Our target was ferrous iron transport protein A from an Oscillospiraceae bacterium.

Target sequence: MFLSELRDNQSGVISSLNFDADFARRLSDMGFCNGEKVQKTCTAAFGSPMLYSAKDSEVALRRCDASRIEVTL

Starting antibody Fv, with VH and VL each numbered sequentially: VH: QVQLVETGGGLVQPGGSLRLSCEASEITLSDYRMTWVRQAPGKGLEWVSLITSNGETYLSDSLKGRFTVSRDNSKNTMNLEMNSLRAGDTAVYYCARYNIPYGRNLDVWGQGTTVTVSS VL: AIQLTQSPSSLSASVGDRVTITCQATHDVYKELNWYQQKPGKAPKLLIYDASTLQTGVPSRFSGSGFGTTFTFTISSLQPEDIATYFCHQVSDDSIIFGPGTKVEIK

The predicted pose of the binder on its target:
Amino acid sequence: MFLSELRDNQSGVISSLNFDADFARRLSDMGFCNGEKVQKTCTAAFGSPMLYSAKDSEVALRRCDASRIEVTL
Amino acid sequence: QVQLVETGGGLVQPGGSLRLSCEASEITLSDYRMTWVRQAPGKGLEWVSLITSNGETYLSDSLKGRFTVSRDNSKNTMNLEMNSLRAGDTAVYYCARYNIPYGRNLDVWGQGTTVTVSS
Amino acid sequence: AIQLTQSPSSLSASVGDRVTITCQATHDVYKELNWYQQKPGKAPKLLIYDASTLQTGVPSRFSGSGFGTTFTFTISSLQPEDIATYFCHQVSDDSIIFGPGTKVEIK
Repeated sequence: MFLSELRDNQSGVISSLNFDADFARRLSDMGFCNGEKVQKTCTAAFGSPMLYSAKDSEVALRRCDASRIEVTL
Repeated sequence: QVQLVETGGGLVQPGGSLRLSCEASEITLSDYRMTWVRQAPGKGLEWVSLITSNGETYLSDSLKGRFTVSRDNSKNTMNLEMNSLRAGDTAVYYCARYNIPYGRNLDVWGQGTTVTVSS
Repeated sequence: AIQLTQSPSSLSASVGDRVTITCQATHDVYKELNWYQQKPGKAPKLLIYDASTLQTGVPSRFSGSGFGTTFTFTISSLQPEDIATYFCHQVSDDSIIFGPGTKVEIK
């Protein structure tokens, strides 16, 4: 499933980052890499952006970007 | 099956007020984001308001200050309070469920209630 | 703000014809473009979400495609019950926006 499909407060483990190398590196530097647990902490009123936490970092992702990250529950 | 039923439409004079209600069956409204959408006679669809599951409310810019959206969880209803009504507010008013887990769309609609603003 | 246009504004076709409607967005909306059918006197009904995904229970003659700013809705073989107005729809981070609609009639 995709990271964008988590409900608020649901967690998953990253299995794939489907981005160019520069963006994937930025996400990895913030703790968004394969094998890491991420939690969706909230969703903006209109469904985008979404706030995610991994390790001690929090990142706001638009739905289009969160739909390029695969997770397993 | 999920049903949404709007009530409270009618004929009102310019400057008047009206309160619309949307009652849901088979779902708990507070679990979902809910919307009001209107359609003037012979025209397209226009977004009116959004209420989130946690009760945050949003109105389209042209309607701020005149309309208020709210939810009554004990009655499982969403309400639209319309004040200072104008001829341009004449429309069918629909309530709809705003779905987001697998897309941002309006997947369930009521049949609408008609508001006519006329002197 | 994002605006949507549709073409054509209306069309008339025979039963069995292929019908194609185009929706244009002023800004890149990714795949987040939906299609609704509104039969005369009825509420809108969601047909397609995320450009190309059919809603449950929607006949397979309906399809959609597109990405970014240009989206296409197709009825592969028009049926009498398909007389309706078809709307595209997009959601931004602060608003919900509909296209002006395309009226489809049978010759």

Every structure and every effect on binding here came from a computer prediction, and none was measured.

## VL position 30: Y to R

We began with Y to R at position 30 of VL, where the tyrosine rested against the target's C64. The result was a large predicted loss, and the starting design remained the incumbent, our best so far. No reliable pose emerged, though the added positive charge may have been unwelcome near the target's R68.

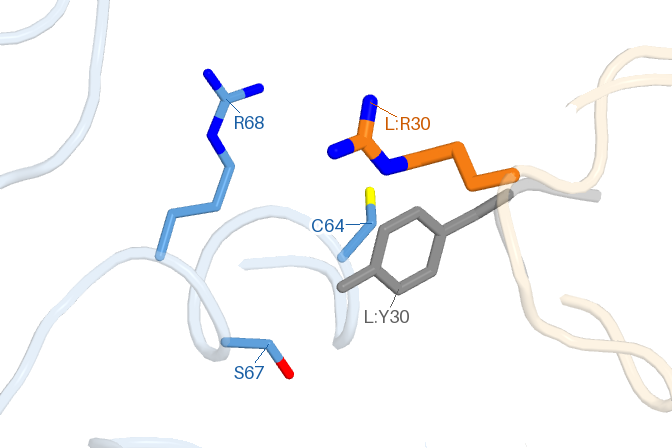
The VL swap of Y (gray) to R (orange) at position 30, laid onto the earlier pose, with target C64, S67 and R68 in blue. Throughout, dashed lines are the polar contacts of just the one model drawn; the text follows the consensus of the predictions, so the two can differ.

## VH position 104: R to N

In CDR-H3, VH R104 hydrogen-bonded to the backbone of target F46 and lay against G47. Swapping R to N at position 104 brought a steep predicted loss. The variant could not be placed with confidence; perhaps asparagine was too short to reach that backbone.

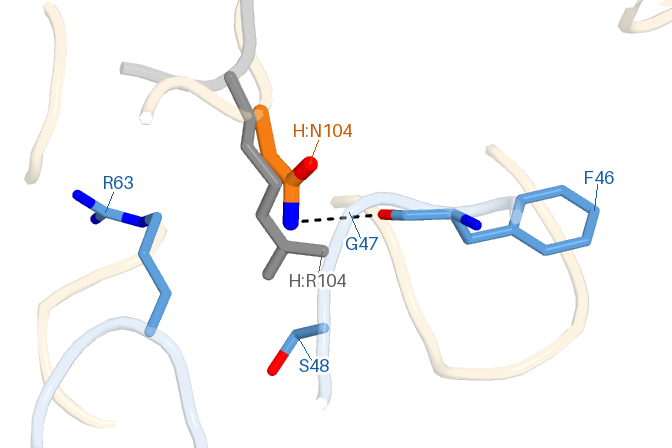
VH R to N at position 104, with target F46, G47, S48 and R63.

## VH position 50: L to W

Next came L to W at position 50 of VH, where the leucine touched target A45 and F46. The predicted loss was again large. There was no trustworthy pose to inspect, but the bulky indole could have crowded those residues.

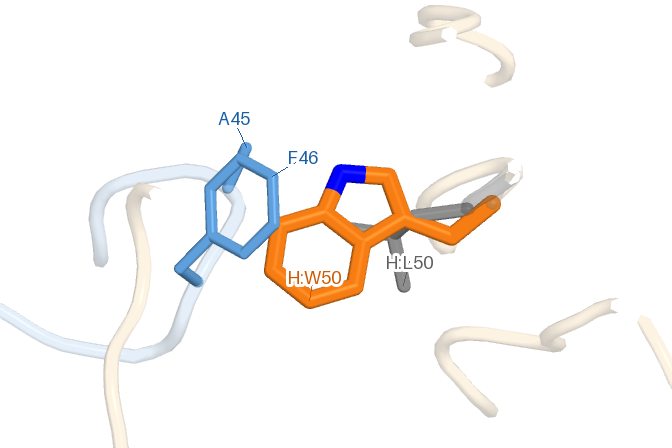
VH L to W at position 50, laid onto the earlier pose beside target A45 and F46.

## VH position 50: L to S

What about a smaller residue against the same target pair, with L to S at position 50 of VH? This too gave a large predicted loss and an uncertain pose. Serine offered little nonpolar surface, so the two swaps together suggested a need for a medium-sized hydrophobic side chain.

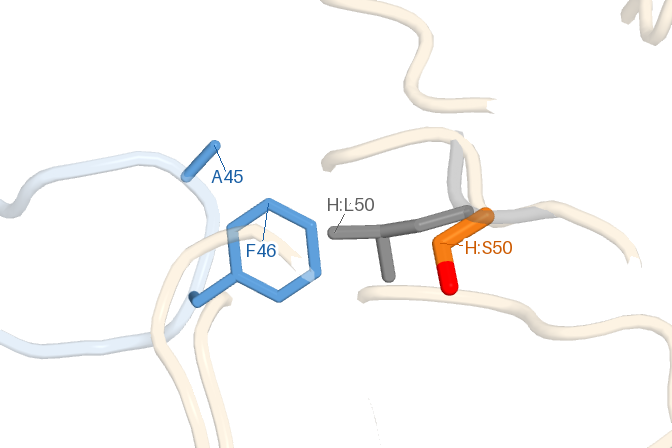
VH L to S at position 50, laid onto the earlier pose beside target A45 and F46.

## VL position 32: E to L

VL E32 leaned on R63, in a target helix, and formed a salt bridge with it. With E to L at position 32, the design suffered a heavy predicted loss. Its placement was unresolved, but leucine could not pair with a positive charge, which was the likely cause.

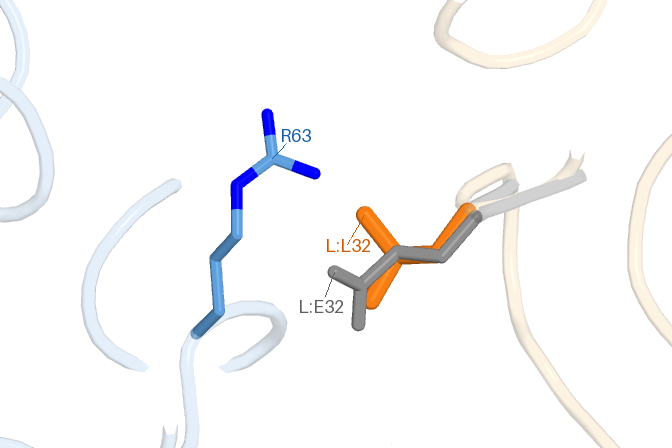
VL E to L at position 32, laid onto the earlier pose beside target R63.

## VH position 104: R to T

The swap of R to T at position 104 of VH replaced the arginine that met target F46 and G47. A large predicted loss followed, with no dependable pose. Like asparagine, threonine probably lacked the reach.

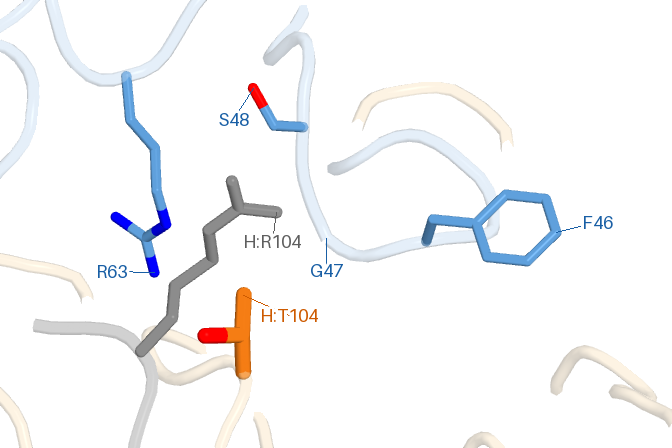
VH R to T at position 104, with target F46, G47, S48 and R63.

## VH position 101: P to Q

Nearby in CDR-H3, VH P101 only grazed target S4, E5 and R7. Changing P to Q at position 101 produced a predicted gain, and this variant became the incumbent.

The glutamine settled against target E5 and R7, hydrogen-bonding to the backbone of E5 and to R7, while VH I100 picked up a contact with target T43. A longer, polar side chain apparently made use of partners that proline could not engage.

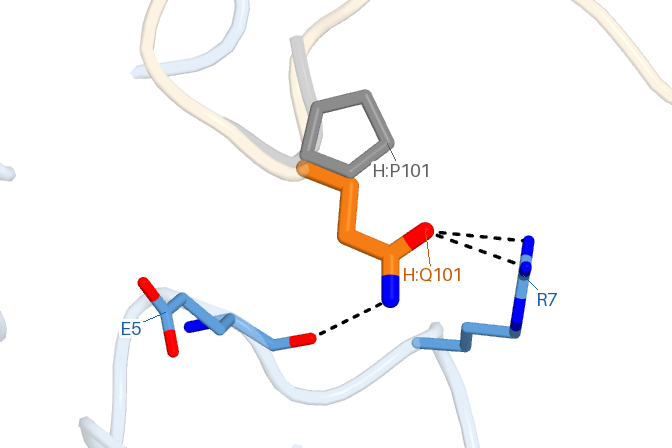
VH P to Q at position 101, with target E5 and R7.

## VH position 58: Y to F

On that new background came Y to F at position 58 of VH, whose ring lay against target A45 and F46. Predicted binding was essentially unchanged, so the swap was not kept. Phenylalanine made the same contacts, suggesting that the hydroxyl added little.

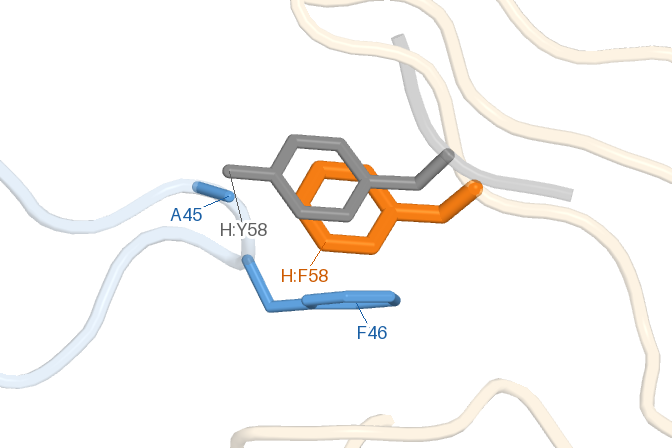
VH Y to F at position 58, with target A45 and F46.

## VH position 102: Y to F

VH Y102 sat against the target's helical E5. For Y to F at position 102, the prediction came out about level, and the incumbent stayed. The ring still met E5, so this hydroxyl also seemed dispensable.

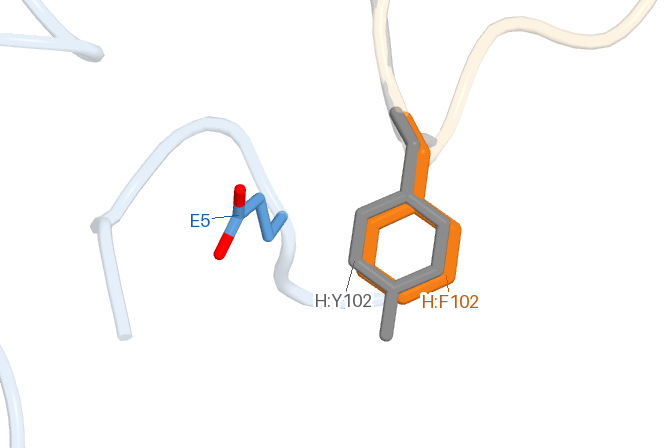
VH Y to F at position 102, with target E5.

## VL position 93: D to L

Over in CDR-L3, VL D93 touched S48 in a target loop. Swapping D to L at position 93 made no appreciable predicted difference and was not carried forward. Leucine touched S48 as well, and that contact appeared indifferent to charge.

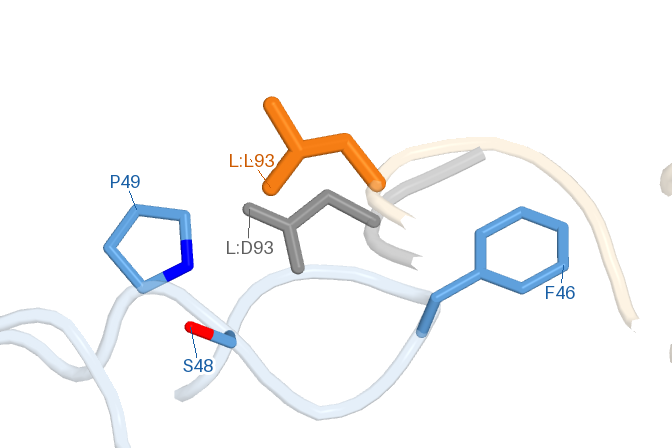
VL D to L at position 93, with target F46, S48 and P49.

## VH position 104: R to Q

In the incumbent, VH R104 still bonded to the target's F46 backbone and touched G47, but it also lay against the similarly charged target R63. The swap of R to Q at position 104 gave a predicted loss.

Yet glutamine kept those contacts without the charge conflict, and VL E32 gained a hydrogen bond to the backbone of target C64. The contacts did not explain this result.

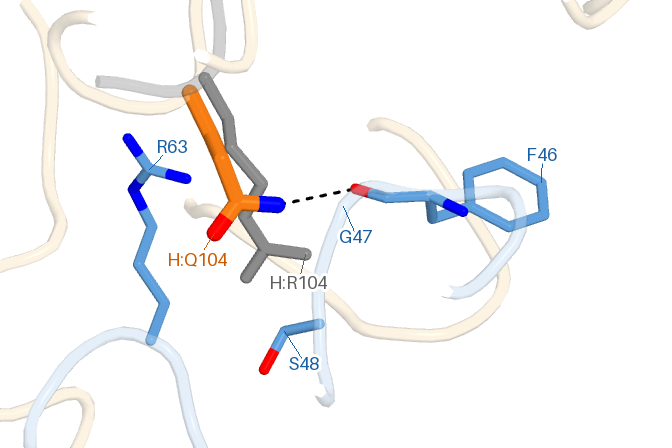
VH R to Q at position 104, with target F46, G47, S48 and R63.

## VH position 104: R to Y

With R to Y at position 104 of VH, an aromatic ring replaced the arginine beside target F46, G47 and R63. Here the predicted loss was large.

Tyrosine still touched target G47 and R63, but its hydrogen bond went to the backbone of G47 instead of F46. VH I100 lost contact with target G47, and VH Q101 lost its bond to the target's E5 backbone. The ring probably disturbed CDR-H3 more than a new salt bridge between VL D93 and target R62 could repay.

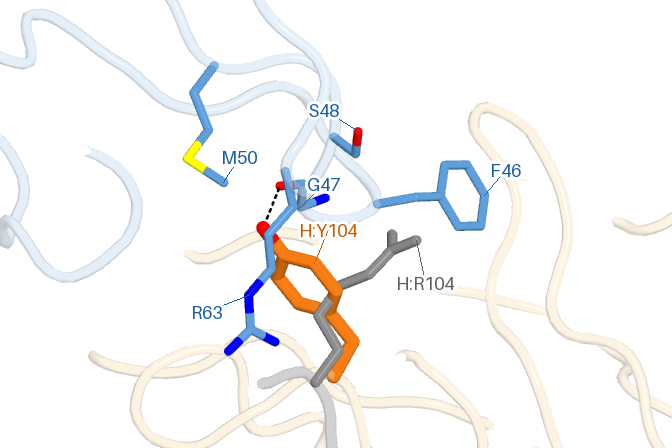
VH R to Y at position 104, with target F46, G47, S48, M50 and R63.

## VH position 33: R to N

From CDR-H1, VH R33 hydrogen-bonded to the target backbone at T43, A44 and A45, and rested on A45. A predicted loss followed the swap of R to N at position 33. Asparagine retained only the bond to A45, presumably because its short amide could not span that stretch of backbone.

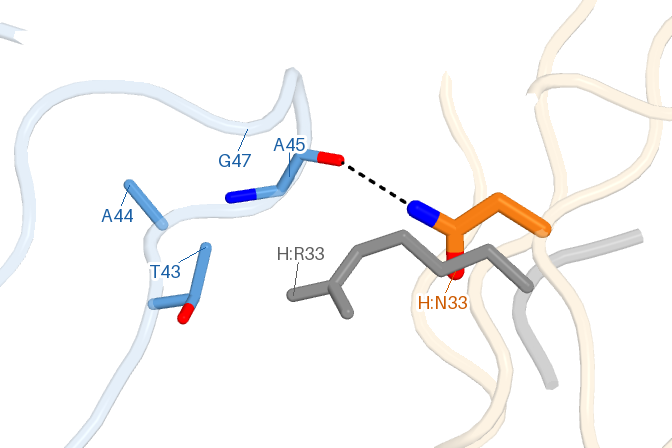
VH R to N at position 33, with target T43, A44, A45 and G47.

## VH position 104: R to W

Then came R to W at position 104 of VH, replacing the arginine that bonded to target F46 and touched G47 and R63. This variant showed a large predicted loss. Tryptophan spread across target G47, S48, M50 and R63 but made no bond to the F46 backbone. Broader contact seemed a poor substitute for that polar interaction.

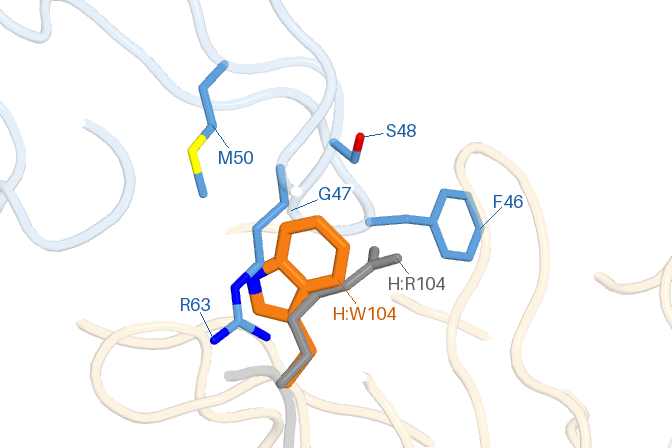
VH R to W at position 104, with target F46, G47, S48, M50 and R63.

## VH position 98: Y to F

VH Y98, in CDR-H3, both pressed against target F46 and hydrogen-bonded to its backbone. Swapping Y to F at position 98 yielded a predicted gain, and it joined VH Q101 in the incumbent.

The ring stayed against target F46, while the hydrogen bond disappeared. The contacts alone did not account for the gain, although burying the hydroxyl may have cost more than its bond returned.

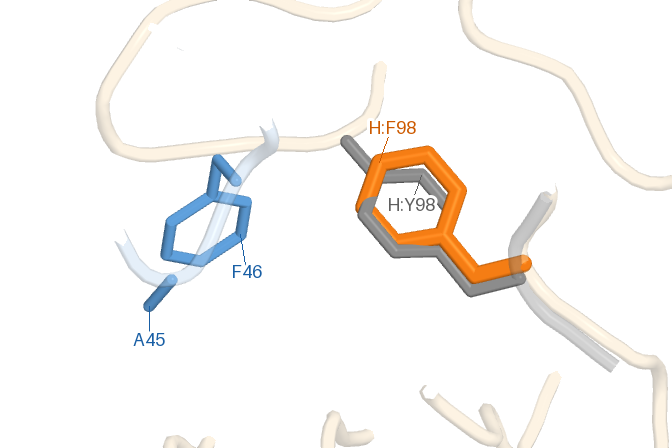
VH Y to F at position 98, with target A45 and F46.

## VL position 30: Y to D

In CDR-L1, Y to D at position 30 of VL replaced the tyrosine lying against target C64. The outcome was a predicted gain, making this variant the incumbent.

Aspartate kept the C64 contact and formed a salt bridge with target R68. VL K31 gained a hydrogen bond to target S67, VL E32 now touched target C64, and the charge of VH R104 was no longer close to that of target R63. An acid probably suited this arginine-bearing helix, which would also fit the large predicted loss with arginine here.

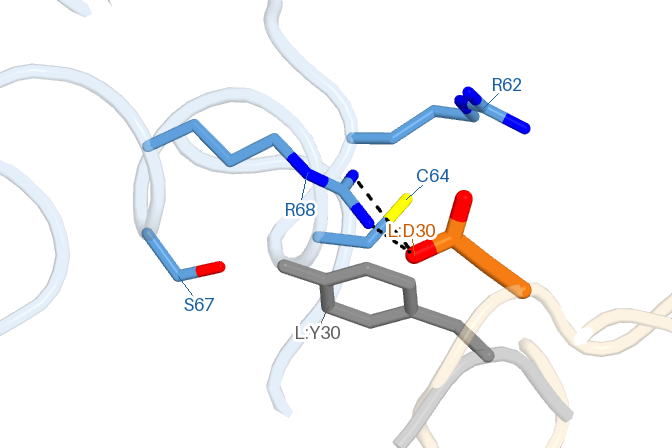
VL Y to D at position 30, with target R62, C64, S67 and R68.

## What the predictions favored

That incumbent was the best design overall, with a confidently modelled interface and a large predicted gain over the start. It carried P to Q at position 101 and Y to F at position 98 in VH, plus Y to D at position 30 in VL.

Final sequence: VH: QVQLVETGGGLVQPGGSLRLSCEASEITLSDYRMTWVRQAPGKGLEWVSLITSNGETYLSDSLKGRFTVSRDNSKNTMNLEMNSLRAGDTAVYYCARFNIQYGRNLDVWGQGTTVTVSS VL: AIQLTQSPSSLSASVGDRVTITCQATHDVDKELNWYQQKPGKAPKLLIYDASTLQTGVPSRFSGSGFGTTFTFTISSLQPEDIATYFCHQVSDDSIIFGPGTKVEIK

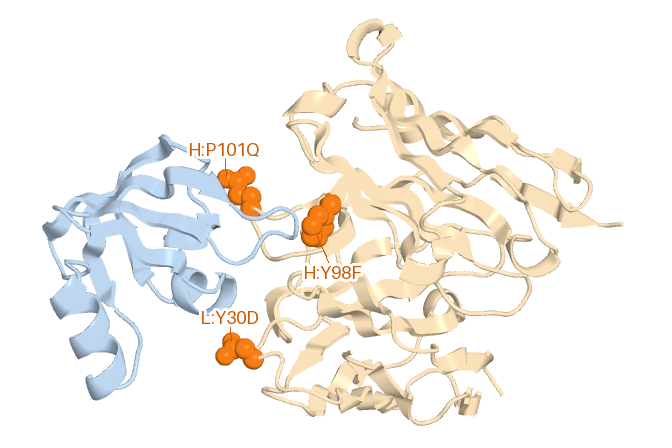
The whole final complex, with the target pale blue, the binder pale orange and the side chains that differed from the start as orange spheres.

So what did this target want? The predictions favored a hydrophobic cradle for its loop residue F46, built from VH W47, L50, Y58 and F98 and VL V91 and I96. In VH, leucine beat both larger and smaller replacements at position 50, and phenylalanine beat tyrosine at 98. Along the target backbone from T43 to F46, they favored long hydrogen-bond donors, with arginine the best residue tried at VH 33 and 104.

Beyond that core, they favored acids at VL 30, 32 and 50 facing target R63 and R68, and a polar glutamine at VH 101 beside target E5. The swaps at VH 58, VH 102 and VL 93 mattered little. The things to avoid, by these predictions, were shortening either VH arginine, putting an aromatic ring at VH 104, sharply changing size at VH 50, and removing the acid at VL 32 or adding positive charge at VL 30 opposite the target's basic helix.